# Tuning a nanobody against bacterial ribonuclease P protein

Our target is the protein component of bacterial ribonuclease P: MSPAAGKPPVPGSRHTLPKSERIRRRSEFSALFESGRRIHTGSLTVILGRNPSGTRRLGLVVGRRVAKTAVRRNRMKRLLREFFRLNKHRLPASQDILIVARKDFSSMKCQDLCGELEKALAGRMKA

Our starting binder is a nanobody of 116 residues: EVQLVESGGGLVQAGGSLGLSCSASGLVDDILFTGWYRQAPGKQREFVARINITDNTKYADTVKGRFTISRDNAKNTVYLQMNSLKPEDTAVYYCSSLDIFLYTYWGQGTLVTVSS

This is the structural model for those sequences.
């Protein structure tokens, strides 16, 4: 067993997004639901809106009705954050993206989830 | 879970007024919108009015100026005041809420009949 204890922290933590990239307030979710463009996929509802800040922001909604355990819900959130982190530069500036989980995709392969998101966002992302 | 119960329906003469109530119970803190839809016999359900958690409202064009939606947070109740009622307003009125998880809840409906 290889000792991995004491790894140095990685600058710019891979596990969180800065506040400027997060949609967090209930009123912002309400506004996006009210006026945003909705795209339904097999596993997700994606809601797109604009913001005045010049940033790309992510909101995530993963409820207990779709995944009963916190471990599964956290895995689902991690998969979605990683997609955003790797692809946010391909989105228009000032883009809000709210992703609502409709199924438990915690066991889905990353490539299949990413493919689902690529299809949902077709024509809205640069290569 | 959210449960919605409508009340206030009934028979009213054209030109009259009627107030509807929608009481919410359960996980009400997650609700983002509450609104009213209606369905006349043989027609599709149509939007009437909605109110969000910051009191922004939206109305169907057919009811603007006649209907007013409001809410009382302390009672978890949304109201629809209907004035200047017309026979074409006759329908079953449904309360509906949308929560932050995008689940939609419906009440059982309350009948409003507007006689000429």
């Amino acid at each position: 067993m290889s000792p991995a204890a004491g790894k140095p922290p990685v600058p710019g933590s891979r596990h969180t997004l800065p506040k400027s990239e997060r949609i967090r307030r209930r009123s912002e979710f309400s506004a996006l639901f009210e006026s945003g463009r909705r795209i339904h996929t097999g596993s997700l509802t994606v809601i797109l809106g604009r913001n005045p800040s010049g940033t790309r922001r992510l909101g995530l909604v993963v409820g207990r009705r779709v995944a009963k355990t916190a471990v599964r819900r956290n895995r689902m959130k991690r998969l979605l954050r990683e997609f955003f982190r790797l692809n946010k530069h391909r989105l228009p500036a000032s883009q809000d993206i709210l992703i609502v989980a409709r199924k438990d995709f915690s066991s889905m392969k990353c490539q299949d989830l990413c493919g689902e998101l690529e299809k949902a966002l077709a024509g809205r992302m640069k290569a | 879970e959210v449960q919605l119960v409508e009340s206030g329906g009934g028979l009213v003469q054209a030109g009259g007024s009627l107030g509807l109530s929608c009481s919410a119970s359960g996980l009400v803190d997650d609700i983002l919108f509450t609104g009213w839809y209606r369905q006349a016999p043989g027609k599709q359900r149509e939007f009437v009015a909605r109110i969000n958690i910051t009191d922004n409202t939206k109305y169907a064009d057919t009811v603007k100026g006649r209907f007013t939606i409001s809410r009382d947070n302390a009672k978890n109740t949304v109201y629809l005041q209907m004035n200047s009622l017309k026979p074409e307003d006759t329908a079953v009125y449904y309360c509906s809420s949308l929560d932050i998880f995008l689940y939609t809840y419906w009440g059982q409906g309350t009948l409003v009949t507007v006689s000429s």

Let's begin with the site. The target offers a helical face carrying R26, S27, F29, S30, F33 and E34, strand residues including T45, V61 and V100, and loop residues including G63, R65 and R102. The nanobody's CDR1 and CDR2 loops meet the helix, while CDR3 reaches from the target's two phenylalanines across the strands to R65.

Numbering runs sequentially along each chain, with no antibody scheme, and both partners have an F33. Every structure and outcome here comes from computation, and none from measurement. Each trial is compared with the baseline, the best design so far.

## Trial 1: D30→E, F101→Y, L102→H, Y103→R

With D30→E, F101→Y, L102→H and Y103→R, the nanobody is predicted to bind worse. In the baseline, binder F101 lies against target V61 and G63, and binder L102 against target F33, T45 and V100. Binder Y103 rests on target R65, while binder D30 has no regular partner.

The variant cannot be placed reliably, so we have no new contacts to inspect. Plausibly, added polarity suits the largely nonpolar patch poorly, and the new arginine repels target R65. We keep the starting design.

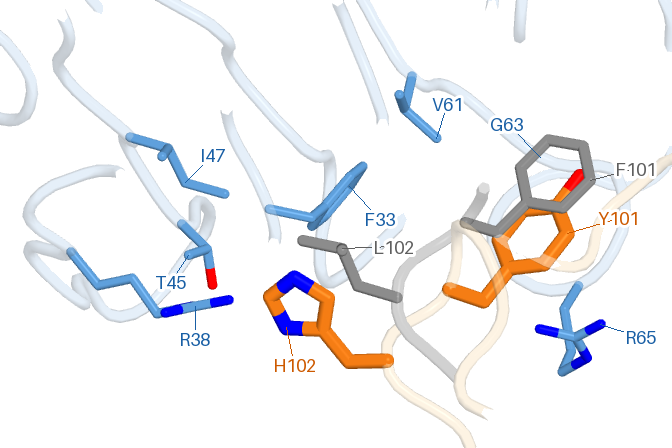
F101→Y and L102→H near target F33, T45, V61 and G63, with old side chains gray, new ones orange and target residues blue. In every panel, a dashed line is a polar contact in that particular model; the text counts only contacts that most of the models share.

## Trial 2: D29→E, F33→W, R50→G, D99→E

The combination of D29→E, F33→W, R50→G and D99→E is computed to be unfavorable, and we drop it. Beforehand, binder R50 forms a salt bridge with target E34, and binder F33 touches target F33 and E34. Binder D29 has a backbone hydrogen bond with target R26, and binder D99 makes no steady contact.

Glycine cannot make a salt bridge, and tryptophan may crowd the helix. Without a dependable model of the new complex, both explanations remain guesses.

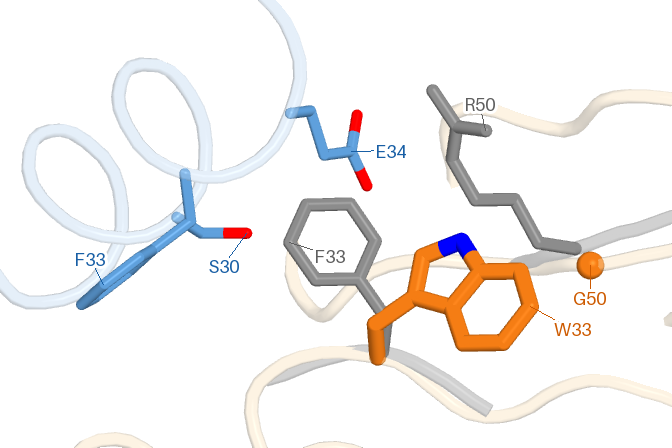
F33→W and R50→G beside target S30, F33 and E34.

## Trial 3: I31→T, F33→L, Y103→N, Y105→I

Together, I31→T, F33→L, Y103→N and Y105→I are predicted to diminish binding. They remove the binder's F33 ring from the target helix and both tyrosines from target R65, where isoleucine cannot supply the hydroxyl of Y105. Binder I31 meets target R26 through a backbone hydrogen bond, which threonine could in principle keep.

The new arrangement is uncertain, but lost aromatic surface is a reasonable suspect. The baseline stays.

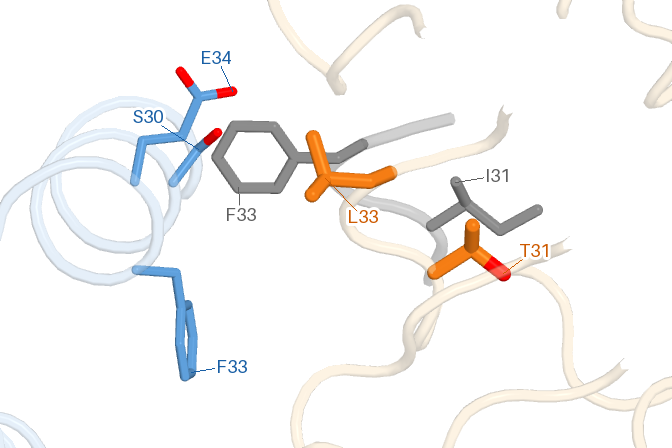
F33→L and I31→T with target S30, F33 and E34.

## Trial 4: I100→T, Y103→H

The variant carrying I100→T and Y103→H is expected to be a weaker binder, so we leave it behind. Binder I100 originally sits against target F29, and binder Y103 against target R65. Both replacements are smaller and more polar, and may cover those partners less well, though no convincing pose emerges to confirm this.

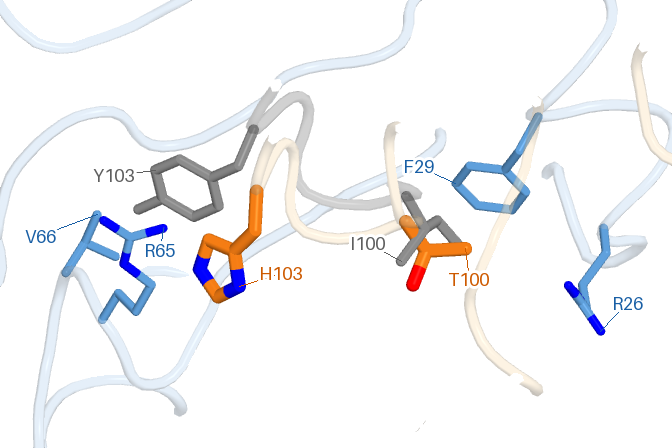
I100→T and Y103→H with target R26, F29, R65 and V66.

## Trial 5: F101→L, L102→P

For F101→L with L102→P, the predicted effect is negative. These binder positions normally cover the patch around target F33, T45, V61 and V100, and where the altered loop settles is unclear. Leucine gives up a flat ring, while proline restricts the backbone and may bend CDR3 out of shape. Neither mutation is kept.

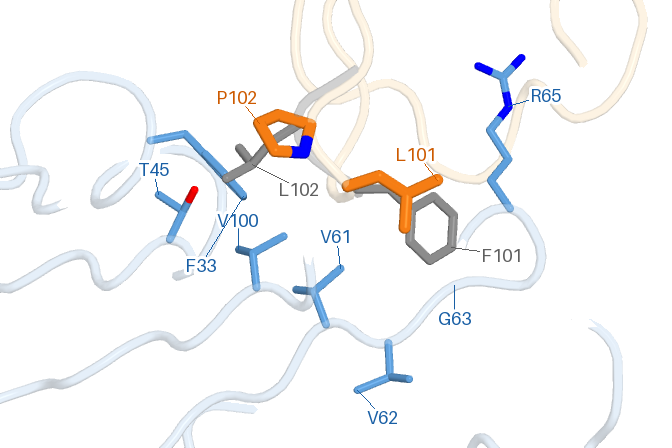
F101→L and L102→P near target F33, T45, V61, G63 and V100.

## Trial 6: D30→G, I53→Y, L98→N, F101→S

Next come D30→G, I53→Y, L98→N and F101→S, and this design is predicted to bind worse. Binder I53 lies against target R26, where tyrosine might be too bulky. Serine at 101 offers little to replace the ring over target V61 and G63.

Binder D30 and L98 lack steady target contacts, although changing them could affect loop shape. With the variant's placement unresolved, we cannot separate these possibilities. The starting design remains our baseline.

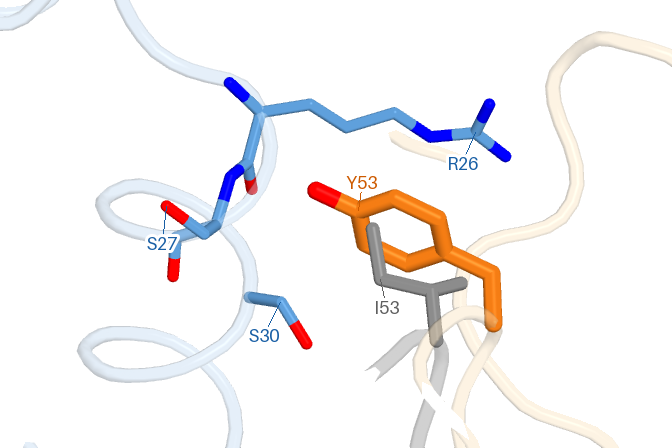
I53→Y beside target R26, S27 and S30.

## Trial 7: D29→S, L102→M

The pair D29→S and L102→M is predicted to boost binding. Binder S29 preserves the backbone hydrogen bond with target R26, and binder M102 touches target F33, T45 and V100, just as leucine does.

The partners are unchanged, so contacts alone don't explain the gain. Methionine is nonpolar but longer and more flexible than leucine, and may fit this patch more comfortably, though the serine could equally contribute. Both mutations enter the baseline.

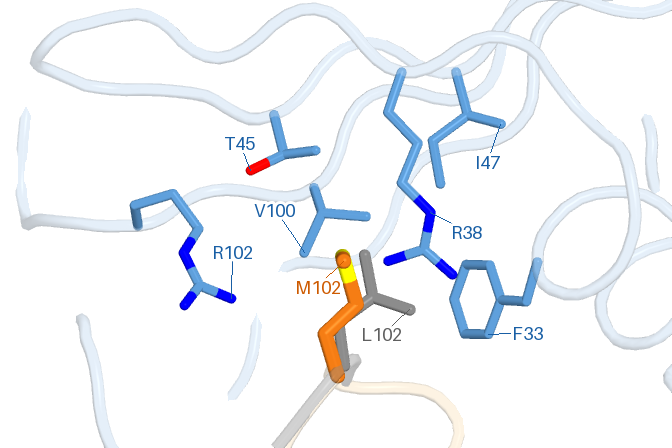
L102→M among target F33, T45, V100 and R102.

## Trial 8: L98→F

On its own, L98→F is computed to be favorable. Leucine only grazes target F33, whereas phenylalanine packs against it. Elsewhere, binder N52 gains packing with target E34.

Here we can credit a single mutation. The likely reason is that the larger ring spans a gap and buries more of the target's aromatic surface. We carry F98 forward.

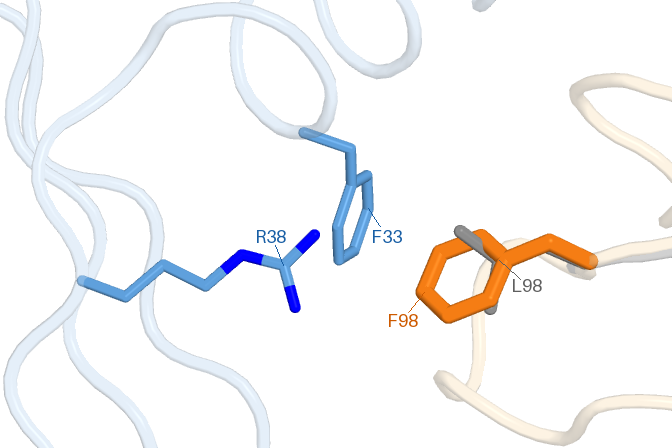
L98→F next to target F33 and R38.

## Trial 9: S29→Y, R50→K, F98→Q, F101→T

With S29→Y, R50→K, F98→Q and F101→T, we expect a much weaker binder. The rings facing target F33 and V61 both give way to polar side chains. Lysine keeps the positive charge opposite target E34 but changes its geometry, and tyrosine adds bulk near the backbone bond to target R26.

No trustworthy complex results. Stripping nonpolar surface from CDR3 is a plausible cause, and the baseline stands.

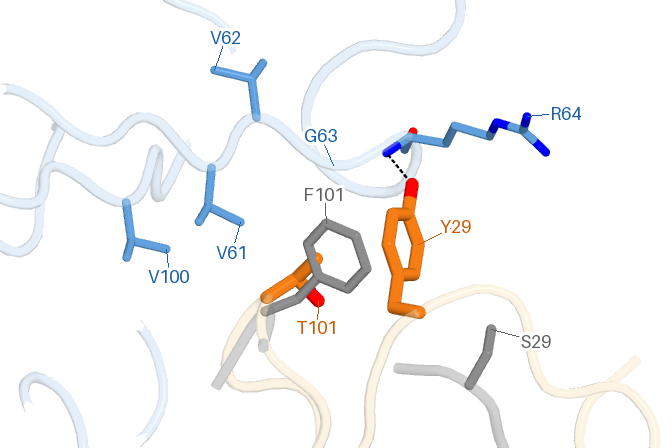
F101→T and S29→Y, shown with target V61, G63 and V100.

## Trial 10: N56→H, I100→M

The design with N56→H and I100→M is predicted to bind about as well as the baseline. Binder position 56 has no steady partner before or after. At binder position 100, methionine keeps isoleucine's contact with target F29 but loses the one with V61, and binder N52 no longer packs against target E34.

Position 100 seems to tolerate another nonpolar chain, but neither mutation is adopted here.

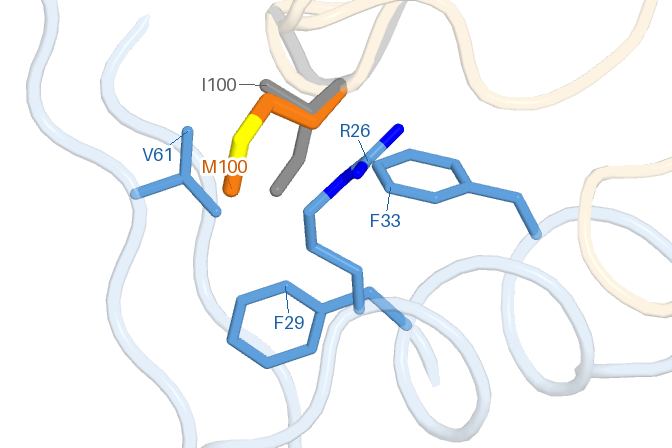
I100→M among target R26, F29, F33 and V61.

## Trial 11: I31→S, Y105→K

Combining I31→S with Y105→K has a negative predicted effect. Serine retains the backbone hydrogen bond with target R26. At 105, however, a hydrogen bond to target R65 is replaced by a positive charge close to that arginine. Elsewhere, binder F33 gains contact with target F33, and binder N52 loses its packing against target E34.

Charge repulsion is the natural reading, although the lysine is not tested alone. We discard both mutations.

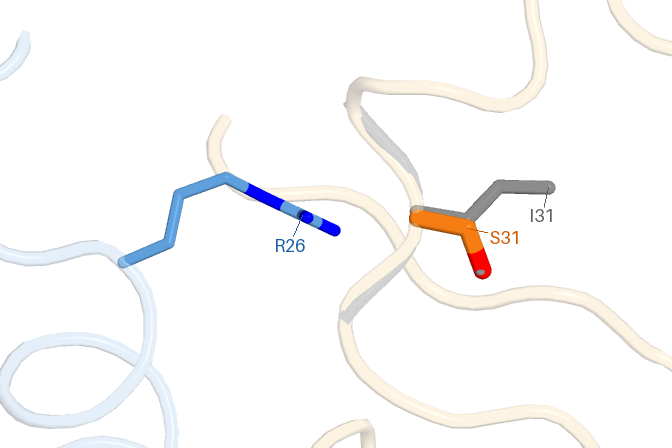
I31→S beside target R26.

## Trial 12: F33→W, R50→F, I53→V, F98→K

The set F33→W, R50→F, I53→V and F98→K is predicted to diminish binding sharply. In the baseline, binder F33 and R50 both engage target E34, binder I53 touches target R26 and S30, and binder F98 meets target F33.

We have no reliable picture of the variant. Lysine would put a charge against an aromatic surface, while two enlarged or new aromatic groups could crowd target E34 without balancing its charge. None of these changes is taken up from this trial.

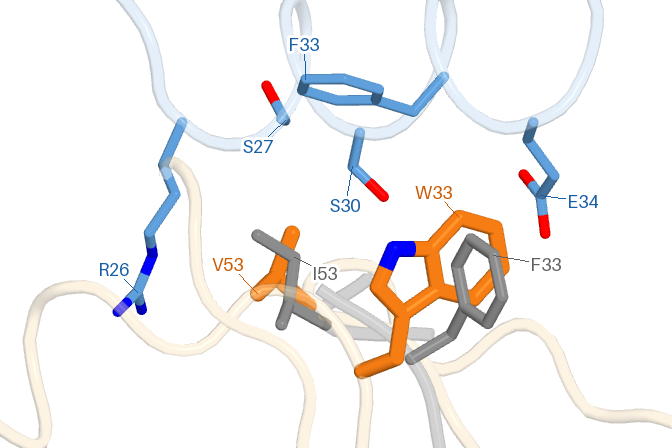
I53→V and F33→W along target R26, S27, S30, F33 and E34.

## Trial 13: I31→P, N52→D, Y103→V, Y105→F

Taken together, I31→P, N52→D, Y103→V and Y105→F are computed to be strongly unfavorable. Binder N52 hydrogen-bonds to target E34, so aspartate would bring two negative charges together. Proline could distort the backbone that meets target R26. Beside target R65, valine removes a ring and phenylalanine removes a hydroxyl.

Any of these could matter, and the variant's own pose is too uncertain to tell us which. The baseline is unchanged.

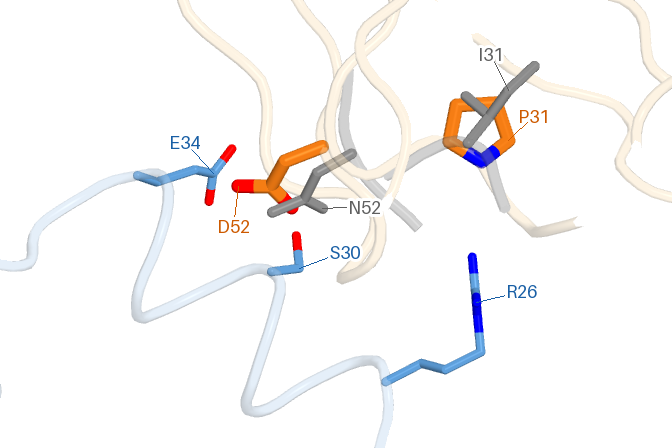
N52→D and I31→P near target R26, S30 and E34, with the variant laid onto the baseline's pose.

## Trial 14: I53→V, N56→H, I100→M, F101→H

With I53→V, N56→H, I100→M and F101→H, the nanobody is predicted to bind better. Binder V53 keeps target R26 but releases S30, and binder H56 just brushes target E34. Binder M100 stays on target F29 and trades V61 for R26, while binder H101 holds target V61 but leaves G63.

CDR1 contacts change too. Binder V28 gains a backbone hydrogen bond with target R26, and binder L32 gains packing against target R26 and F29. Meanwhile, target E34 loses its salt bridge with binder R50 and its packing with binder N52.

Closer engagement around target R26 may outweigh those losses. Since N56→H and I100→M together make little difference in trial 10, the gain seems to need V53, H101 or both, perhaps in concert with that pair. All four join the baseline.

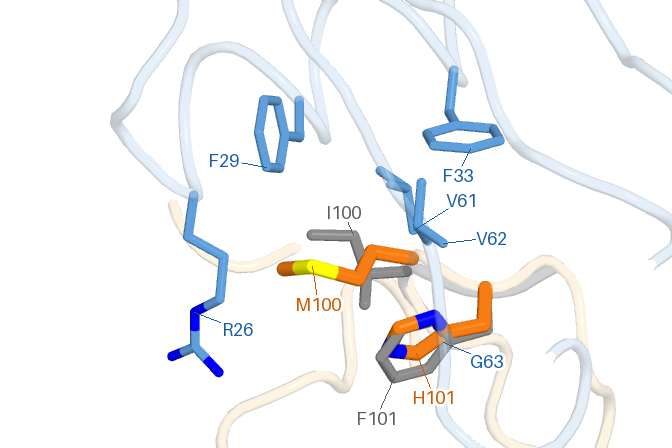
I100→M and F101→H with target R26, F29, F33, V61 and G63.

## Trial 15: Y103→Q

The single mutation Y103→Q is predicted to diminish binding. Glutamine still lies against target R65, but binder Y105 loses its packing with that arginine, and binder M102 loses touch with target R102.

A tyrosine ring offers arginine a broad, electron-rich face, and may also brace the neighboring loop residues. Simply reaching target R65 appears to be insufficient, and we keep Y103.

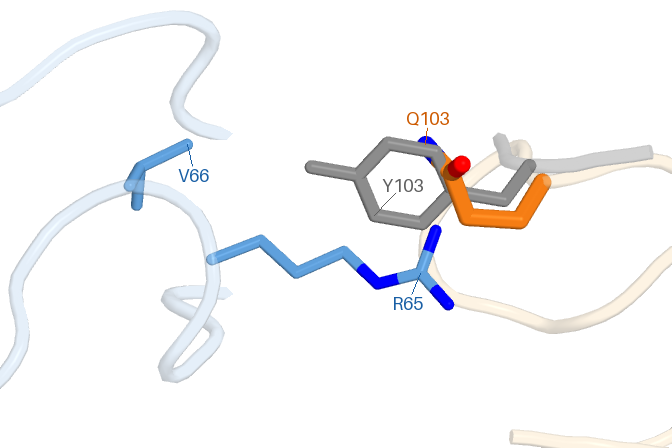
Y103→Q beside target R65 and V66.

## Trial 16: L32→Y

With L32→Y alone, the design is expected to be a far weaker binder. Binder L32 nestles among target R26, F29, S30 and F33, and the tyrosine variant finds no dependable position on the target. Most likely, this snug spot has no room for a larger, rigid ring with a polar tip. Leucine stays.

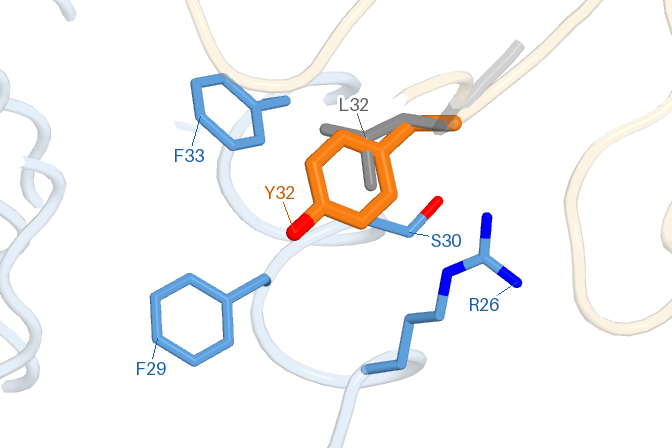
L32→Y among target R26, F29, S30 and F33.

## The resulting design

The best design comes from trial 14 and carries D29→S, I53→V, N56→H, L98→F, I100→M, F101→H and L102→M. It is predicted to bind far better than the start, although confidence in its modelled interface is only moderate.

Here is its sequence: EVQLVESGGGLVQAGGSLGLSCSASGLVSDILFTGWYRQAPGKQREFVARINVTDHTKYADTVKGRFTISRDNAKNTVYLQMNSLKPEDTAVYYCSSFDMHMYTYWGQGTLVTVSS

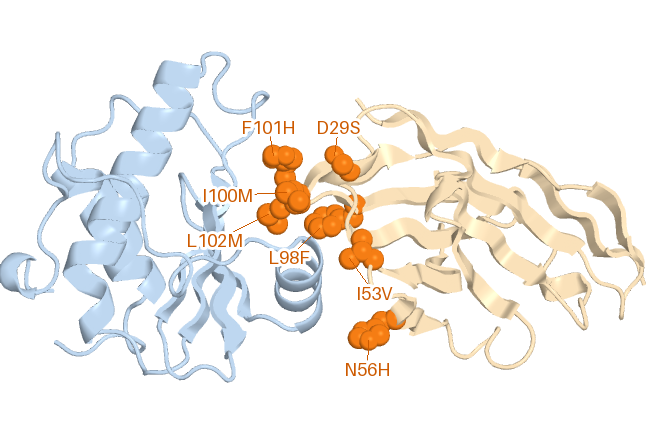
The whole final complex, with the target pale blue, the binder pale orange and side chains that differ from the start as orange spheres.

## What this target wants

The predictions favor well-fitted nonpolar side chains over target F29 and F33. The clearest evidence supports leucine at binder position 32, where tyrosine is very costly, and phenylalanine at 98. Methionines at 100 and 102 extend this cover, and a phenylalanine or histidine ring at 101 suits target V61, though these choices are tested only in combinations.

Around that core, the favored design meets target R26 through backbone hydrogen bonds from binder positions 28, 29 and 31, with V53 alongside. Binder F33 and a neutral N52 face target E34, where the salt bridge appears dispensable. Binder tyrosines 103 and 105 supply packing and a hydrogen bond at target R65.

More tentatively, because the mutations come in groups, the predictions argue against positive charge near target R65, negative charge near target E34, proline in the contacting loops, and small polar or charged replacements for the binder's nonpolar core.